Nanobody edits against a grass plantacyanin

A proline, set between a methionine and a glycine in a surface loop, marked this site on plantacyanin, a small protein from the grass family. The site consisted almost entirely of loops, with several nonpolar side chains among them. The binder was a nanobody of 121 residues. All structures and effects described here came from computation and not from experiment.

Target sequence: MAGGISRVWPVGDSAGWTFGVFRWPNYKPFEAGDVLLFHYKPGMHNVVQVGLQQYEMCELSGKATVWSSGDDHVILNRGMSYFISCMPGDCQRGMKIAVTAR

Starting binder sequence: QVQLQESGGGLVQAGGSLRLSCAASGRGSRPFAMGWFRQAPGKEREFVAAINLDTGGTNYADSVKGRFTISRDNAKNTVYLQMNSLKPEDTAVYYCAAVVRDSSGSIKWYWGQGTQVTVSS

Predicted structure:
């Protein structure tokens, strides 16, 4: 169809954005323009778009987009995107994902 | 630049209590989240507790739920960890962490130097 149809992907499925979700993106056919939905209790976590190094090391340095509403809709760009929660302990406990969108 | 100063560690008998403090200071030093980690000899550093300084939302490791309470005093840029019903397994160096957004939009983690907690049986 002209203009494409964006898919909405609930991160973590029914479990939501929570600890240990890092394998959730595996084998999913994400496309640019798709939306990731991060659902969680506001104030408990957040969503931070980071680079590969920050994702791997669970470290923050530099500018980053942050969402914190508890119901965040994030539009995917083509290529690799990395998301963590930067609340202390969250990323280290597997609250991070790496997403490839074609 | 933010500096974190932990205090309140020490030696305590099992079943006892301690209260740790962590004060954040420095120019542009208002963290939006703070927390506690601990590291016992020969073990990886593990998460203990965190607090969102804007909302007051808290999160705890399963091993400390019901025994430890994190709290804040935003006027002093300080968080506290009240540790009750202490067990020998809680023996570790406790580290404070803070997450700060500066005026340029950069987000950075800061770590304290740690405070020793020793729980004797």

Numbering runs sequentially along each chain, without an antibody scheme. At the start, the binder's Phe37, Phe47, Ala50, Val99 and Trp109 surrounded target Pro88. Its CDR2 loop lay along target Gly43, Met44 and Met87, and CDR3 reached target Leu60, Gly62 and Val66. Each mutant was made from the best design so far, the incumbent, and compared with it.

Binding of this binder to the target, given the edit of glycine 105 to valine in CDR3, was predicted to drop. The glycine had only grazed target Gly62, Lys63 and Ala64, and the mutant could not be placed reliably on the target. Such light contacts did not explain the loss, and the starting design remained the incumbent.

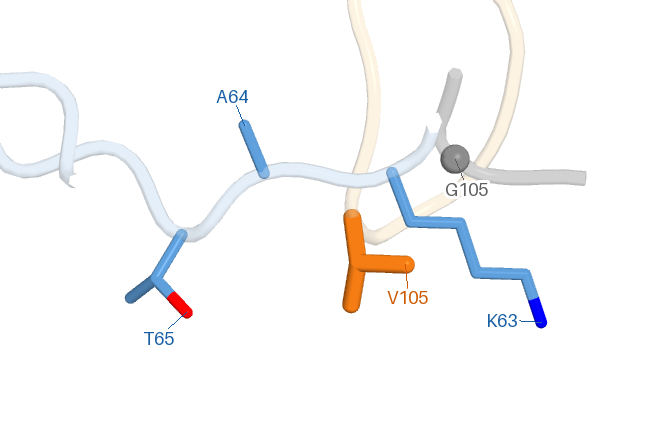
Glycine 105 to valine, laid onto the incumbent's pose near target Lys63, Ala64 and Thr65, with the old side chain gray, the new one orange and the target's residues blue. Dashes in these pictures mark polar contacts in a single prediction; the discussion ignores those that don't recur across predictions.

Isoleucine 51 to valine in CDR2, together with valine 99 to serine in CDR3, appeared highly detrimental to predicted binding. Ile51 had been at the fringe of target Met87, while Val99 had rested against target Pro88. The mutant had no dependable binding mode and was discarded. Both edits removed nonpolar bulk, and this mutant alone could not separate their effects.

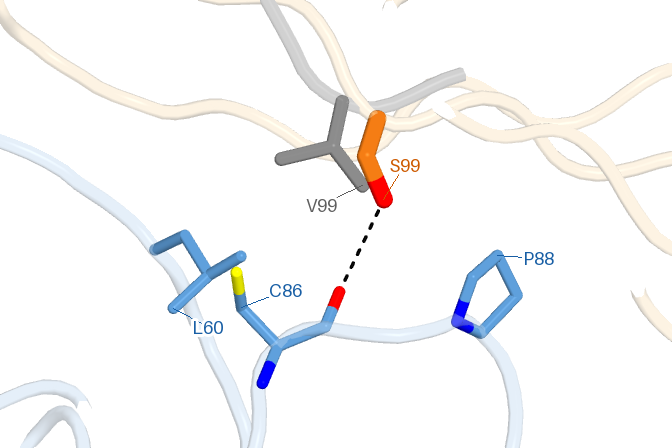
Valine 99 to serine in the double mutant, with target Leu60, Cys86 and Pro88.

Valine 99 to serine on its own strongly disfavored binding in the model. Again no convincing complex formed, and the incumbent stayed. A small hydroxyl side chain was probably a poor substitute for valine's methyl groups against the nonpolar ring of target Pro88. This edit was enough to account for the previous result, leaving the effect of the edit at position 51 unknown.

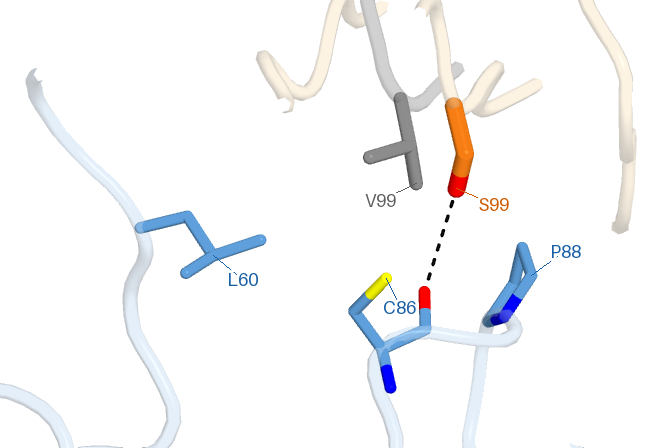
Valine 99 to serine as a single edit, with target Leu60, Cys86 and Pro88.

With isoleucine 107 to alanine in CDR3, predicted binding fell. Ile107 had laid its side chain against target Leu60 and hydrogen-bonded, backbone to backbone, with target Gly62. The mutant's position on the target was uncertain, and it was not kept. Alanine can make the same backbone bond, so the loss suggested that the larger nonpolar side chain mattered in its own right.

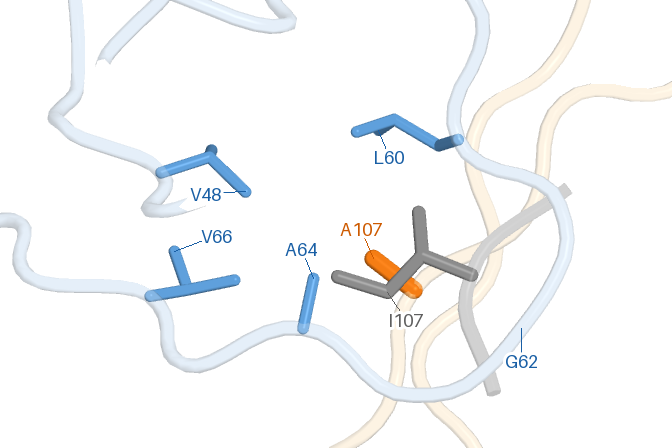
Isoleucine 107 to alanine, with target Val48, Leu60, Gly62, Ala64 and Val66.

Asparagine 59 to glutamine in CDR2, paired with tryptophan 109 to glutamine in CDR3, appeared beneficial to predicted binding. Gln59 lay against target Met44, as the asparagine had. Gln109 kept the tryptophan's contact with target Leu60 but gave up the one with Pro88, and the binder's Phe37 newly reached target Gln92. Removing the bulky indole may have let the framework settle differently around the proline loop, although neither edit was tested alone. Both were carried forward in the new incumbent.

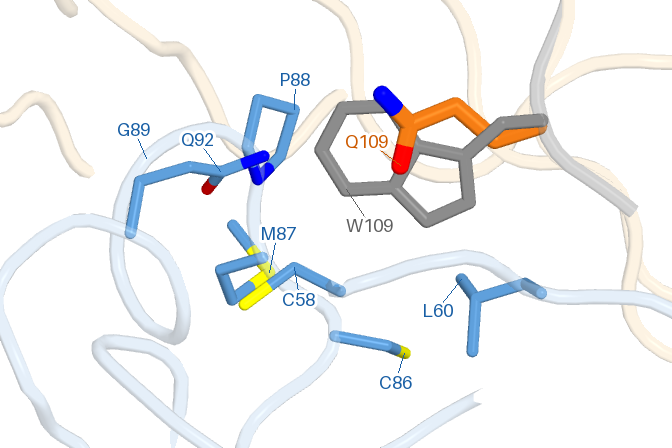
Tryptophan 109 to glutamine, with target Cys58, Leu60, Cys86, Met87, Pro88, Gly89 and Gln92.

Glycine 57 to alanine, within CDR2, favored binding in the computed complex. The glycine had brushed target Met44, and the alanine lightly touched both Gly43 and Met44. The added methyl group may have supplied a little nonpolar surface beside the methionine or steadied the binder's loop, but the contacts changed too little to say which. This mutant became the incumbent.

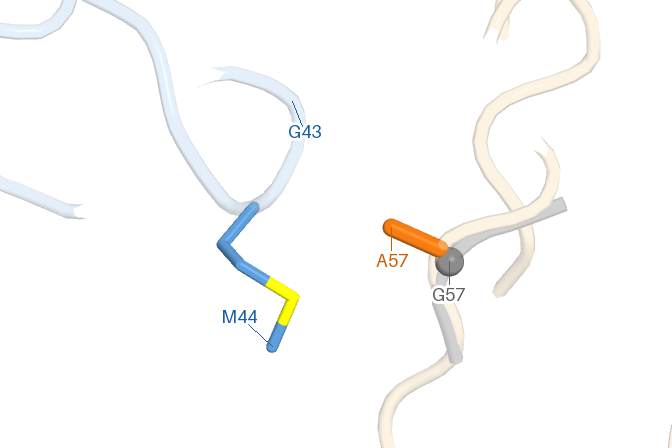
Glycine 57 to alanine, with target Gly43 and Met44.

Given asparagine 52 to leucine in CDR2, binding was expected to drop sharply. In the incumbent, Asn52 donated a hydrogen bond to the backbone of target Gly43 and also lay against Met87. Leucine is similar in size and could suit a methionine, but its side chain cannot hydrogen-bond. That was a plausible reason why the mutant found no reliable fit, and the asparagine was retained.

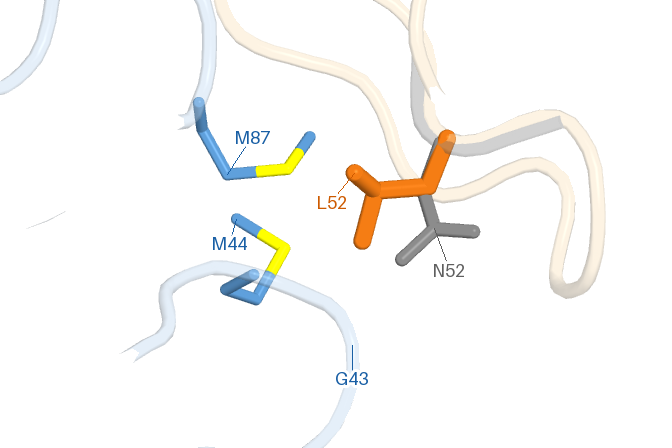
Asparagine 52 to leucine, laid onto the incumbent's pose, with target Gly43, Met44 and Met87.

Glycine 35 to leucine, at the end of CDR1, appeared very damaging to predicted binding. Gly35 had made only faint contact with target Pro88, and the mutant could not be docked with any certainty, so it was set aside. The glycine's value probably lay in the space it left for the proline among the surrounding binder side chains.

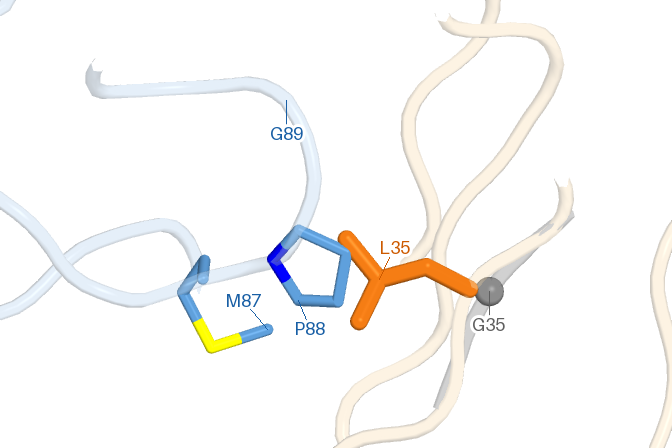
Glycine 35 to leucine, laid onto the incumbent's pose, with target Met87, Pro88 and Gly89.

Glycine 35 to arginine, at the same spot, heavily disfavored modelled binding. No trustworthy complex emerged, and the incumbent stood. Arginine would have brought both length and a charge into the nonpolar surroundings of target Pro88. Since uncharged leucine had fared similarly, crowding was the simpler explanation.

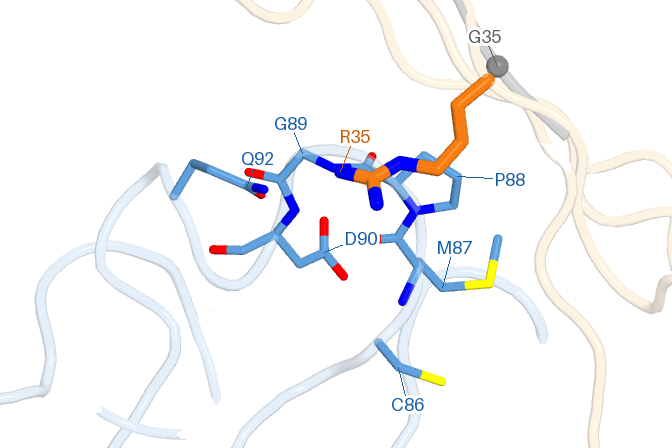
Glycine 35 to arginine, laid onto the incumbent's pose, with target Cys86, Met87, Pro88, Gly89, Asp90 and Gln92.

With glutamine 59 to arginine in CDR2 and arginine 101 to leucine in CDR3, predicted binding fell steeply. Arg59 kept the contact with target Met44 and added Phe19, but it brought its positive charge close to target Arg93. Leu101 made no consistent contact where the arginine had lain against target Val66. Elsewhere, the binder's Ile107 gained target Val48 and Ala64, and Gln109 formed a backbone-to-backbone hydrogen bond with target Leu60. Charge repulsion, the lost valine contact or both may have outweighed these additions. Neither edit was kept.

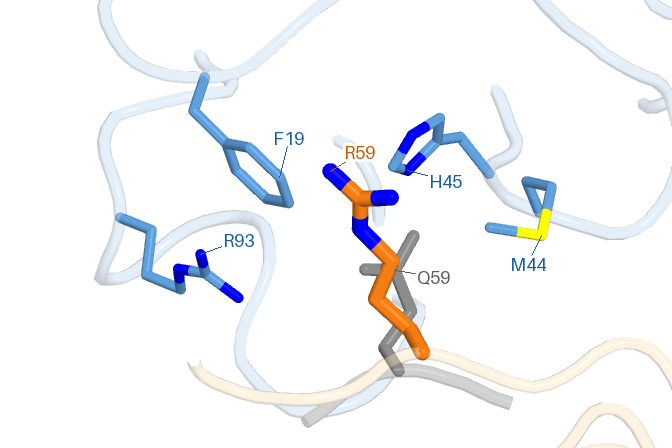
Glutamine 59 to arginine, with target Phe19, Met44, His45 and Arg93.

Asparagine 52 to aspartate in CDR2, combined with serine 106 to arginine in CDR3, appeared strongly detrimental to computed binding. Asp52 sat against target Gly43 and Met87 without the hydrogen bond, as expected of a carboxylate that has no hydrogen to offer a backbone carbonyl. Arg106 kept the serine's contact with target Gly62 and extended to Lys63. The binder's Thr55 and Ala57 closed on target Gly43 and its Gln59 hydrogen-bonded to target His45, while Gln109 left target Leu60. The missing bond at position 52 fitted the leucine result, but the arginine could have contributed too. The incumbent was unchanged.

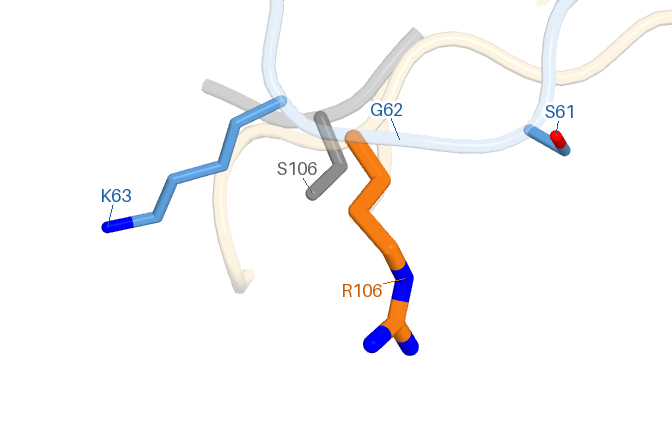
Serine 106 to arginine, with target Ser61, Gly62 and Lys63.

Glycine 35 to valine in CDR1 markedly disfavored predicted binding. Although smaller than leucine or arginine, valine also left the binder without a credible placement, and the glycine stayed. Together these mutants suggested that the light contact with target Pro88 marked a close fit, with no room for even a short branched side chain.

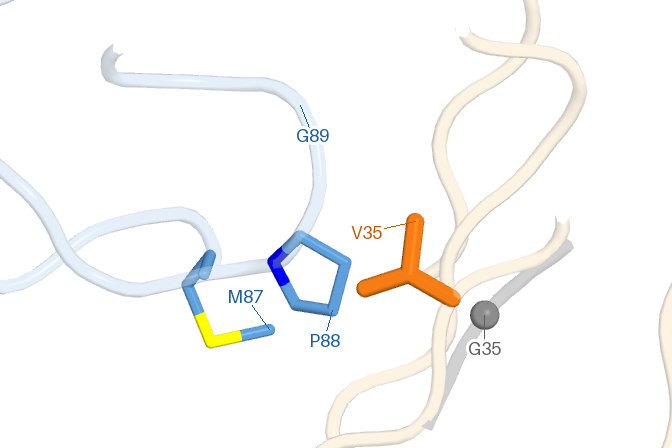
Glycine 35 to valine, laid onto the incumbent's pose, with target Met87, Pro88 and Gly89.

Binding, given phenylalanine 32 to proline in CDR1, was computed to drop substantially. Phe32 had covered target Cys86, whereas the proline held no lasting contact with the target, and the binder's Gln109 also lost target Leu60. Proline probably lacked the reach of the aromatic ring, and its constrained backbone may have reshaped the loop. The edit was not adopted.

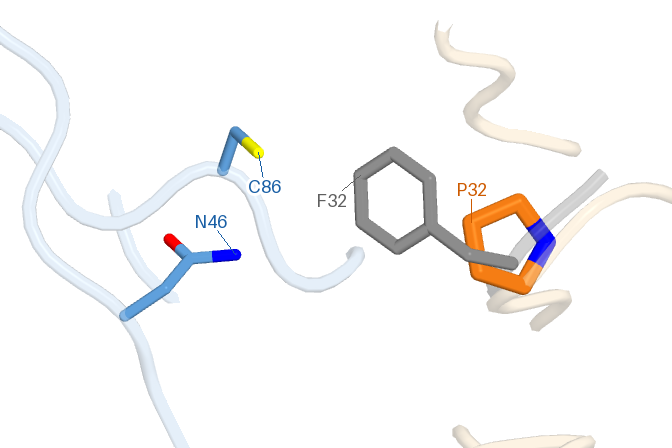
Phenylalanine 32 to proline, with target Asn46 and Cys86.

Glycine 105 to valine, now made in an incumbent carrying Ala57, Gln59 and Gln109, appeared beneficial to predicted binding. Where the glycine had skimmed target Lys63 and Ala64, Val105 formed a backbone-to-backbone hydrogen bond with Ala64. The binder's Ile107 gave up target Val66 and gained Ala64 and Cys86, Gln109 made a backbone hydrogen bond with target Ser61, and Ser106 left target Gly62. Valine prefers an extended backbone, which may have helped CDR3 line up along this target loop. The same edit had lowered predicted binding in the starting design, so any such benefit evidently depended on the intervening edits. This mutant became the incumbent.

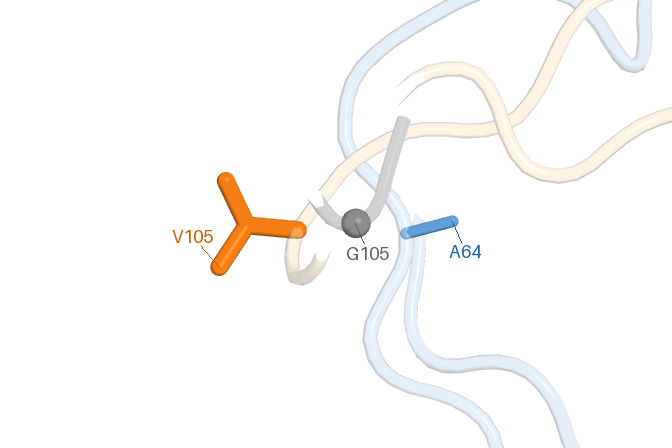
Glycine 105 to valine, with target Ala64.

Isoleucine 107 to proline, within CDR3, strongly disfavored binding in the model. Pro107 still touched target Leu60 and Cys86 and exchanged Ala64 for Val66, but the backbone bond with target Gly62 disappeared. So did the bonds from the binder's Val105 to target Ala64 and from Gln109 to target Ser61. A new hydrogen bond from Ser106 to the backbone of target Gly62 and a contact between Phe37 and target Gln92 did not compensate. Proline has no backbone amide hydrogen and probably disrupted the pairing of the two loops. The incumbent held.

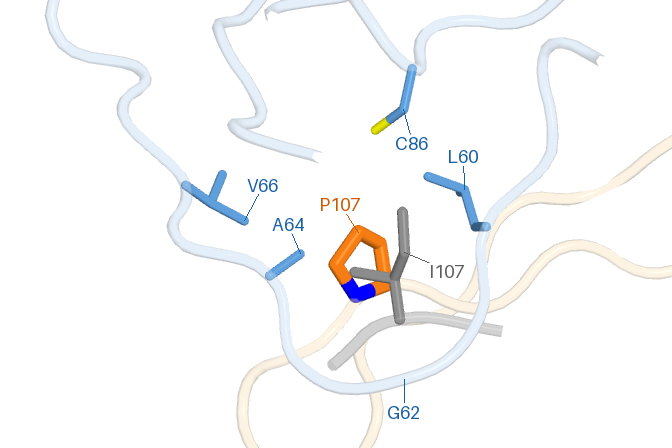
Isoleucine 107 to proline, with target Leu60, Gly62, Ala64, Val66 and Cys86.

With phenylalanine 32 to leucine in CDR1 and glutamine 109 to serine in CDR3, expected binding declined sharply. Phe32 had rested on target Cys86, and Gln109 had lain against target Leu60 while bonding to Ser61. The mutant could not be positioned reliably and was discarded. Both replacements were smaller and may have fallen short of their partners, but the loss could not be assigned to either.

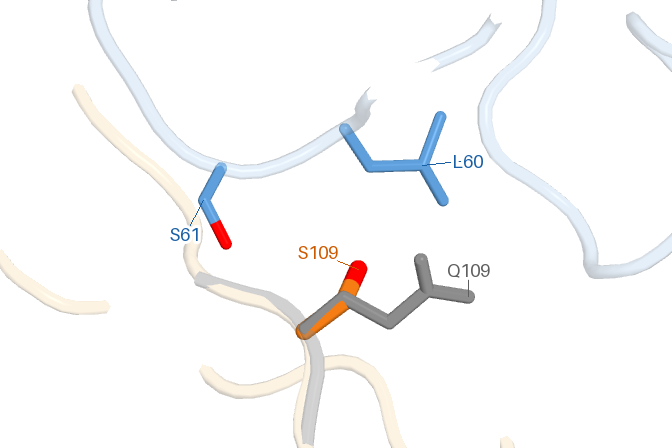
Glutamine 109 to serine, laid onto the incumbent's pose, with target Leu60 and Ser61.

Isoleucine 107 to asparagine in CDR3 appeared severely detrimental to predicted binding. The isoleucine had nestled among target Leu60, Ala64 and Cys86, and without it no well-defined complex formed. Asparagine could in principle keep the backbone bond to target Gly62, so the likelier problem was a polar amide in a nonpolar recess. The isoleucine was retained.

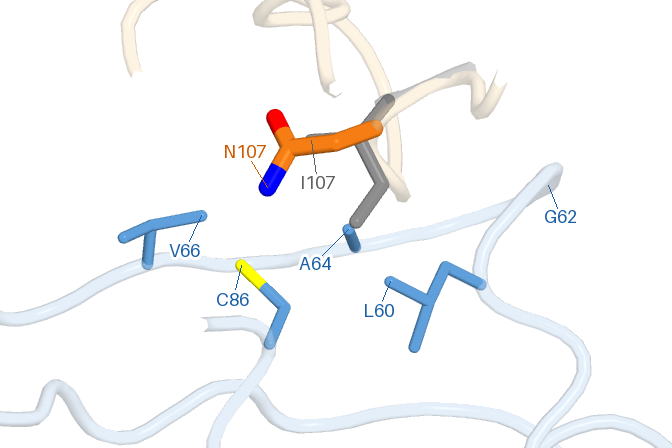
Isoleucine 107 to asparagine, laid onto the incumbent's pose, with target Leu60, Gly62, Ala64, Val66 and Cys86.

Isoleucine 107 to arginine greatly disfavored computed binding. This mutant also lacked a dependable binding mode and did not replace the incumbent. A long, charged side chain was presumably ill suited to the space among target Leu60, Ala64 and Cys86. Taken with alanine, proline and asparagine, it suggested that the position needed both nonpolar bulk and a backbone free to hydrogen-bond.

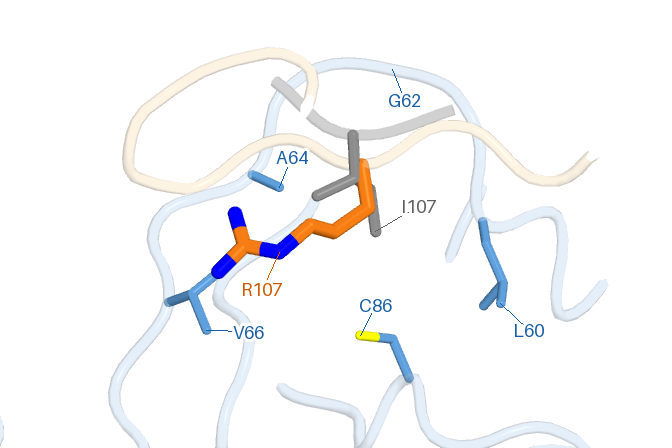
Isoleucine 107 to arginine, laid onto the incumbent's pose, with target Leu60, Gly62, Ala64, Val66 and Cys86.

The best design overall carried glycine 57 to alanine, asparagine 59 to glutamine, glycine 105 to valine and tryptophan 109 to glutamine. It was predicted to bind far better than the starting design, with a confidently modelled interface.

Final binder sequence: QVQLQESGGGLVQAGGSLRLSCAASGRGSRPFAMGWFRQAPGKEREFVAAINLDTGATQYADSVKGRFTISRDNAKNTVYLQMNSLKPEDTAVYYCAAVVRDSSVSIKQYWGQGTQVTVSS

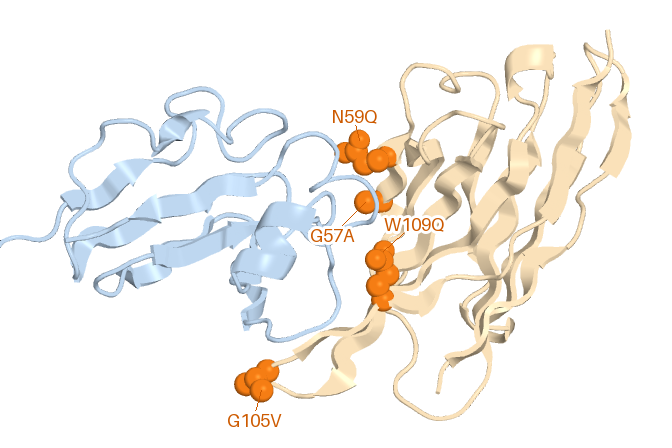
The whole final complex, with the target pale blue, the binder pale orange and the side chains that differ from the start as orange spheres.

The predictions favored a nonpolar cradle for target Pro88, formed by the binder's Ala33, Phe37, Phe47, Ala50 and Val99, with Gly35 leaving room. Of these, only positions 35 and 99 were edited. They also favored keeping Phe32 over target Cys86. In CDR2 the preference was for a hydrogen-bond donor, Asn52, facing the backbone of target Gly43, with neutral Ala57 and Gln59 against target Met44. In CDR3 it was for backbone bonds from Val105, Ile107 and Gln109 to the target's Ser61 to Ala64 stretch, with the isoleucine's side chain among target Leu60, Ala64 and Cys86. Val105 was favored only once the other retained edits were present.

The predictions argued against added bulk at binder position 35, serine at 99, leucine at 52, proline at 32 or 107, and a small, polar or charged side chain at 107. Aspartate at 52 and a positive charge near target Arg93 were also suspect, although each was seen only alongside a second edit.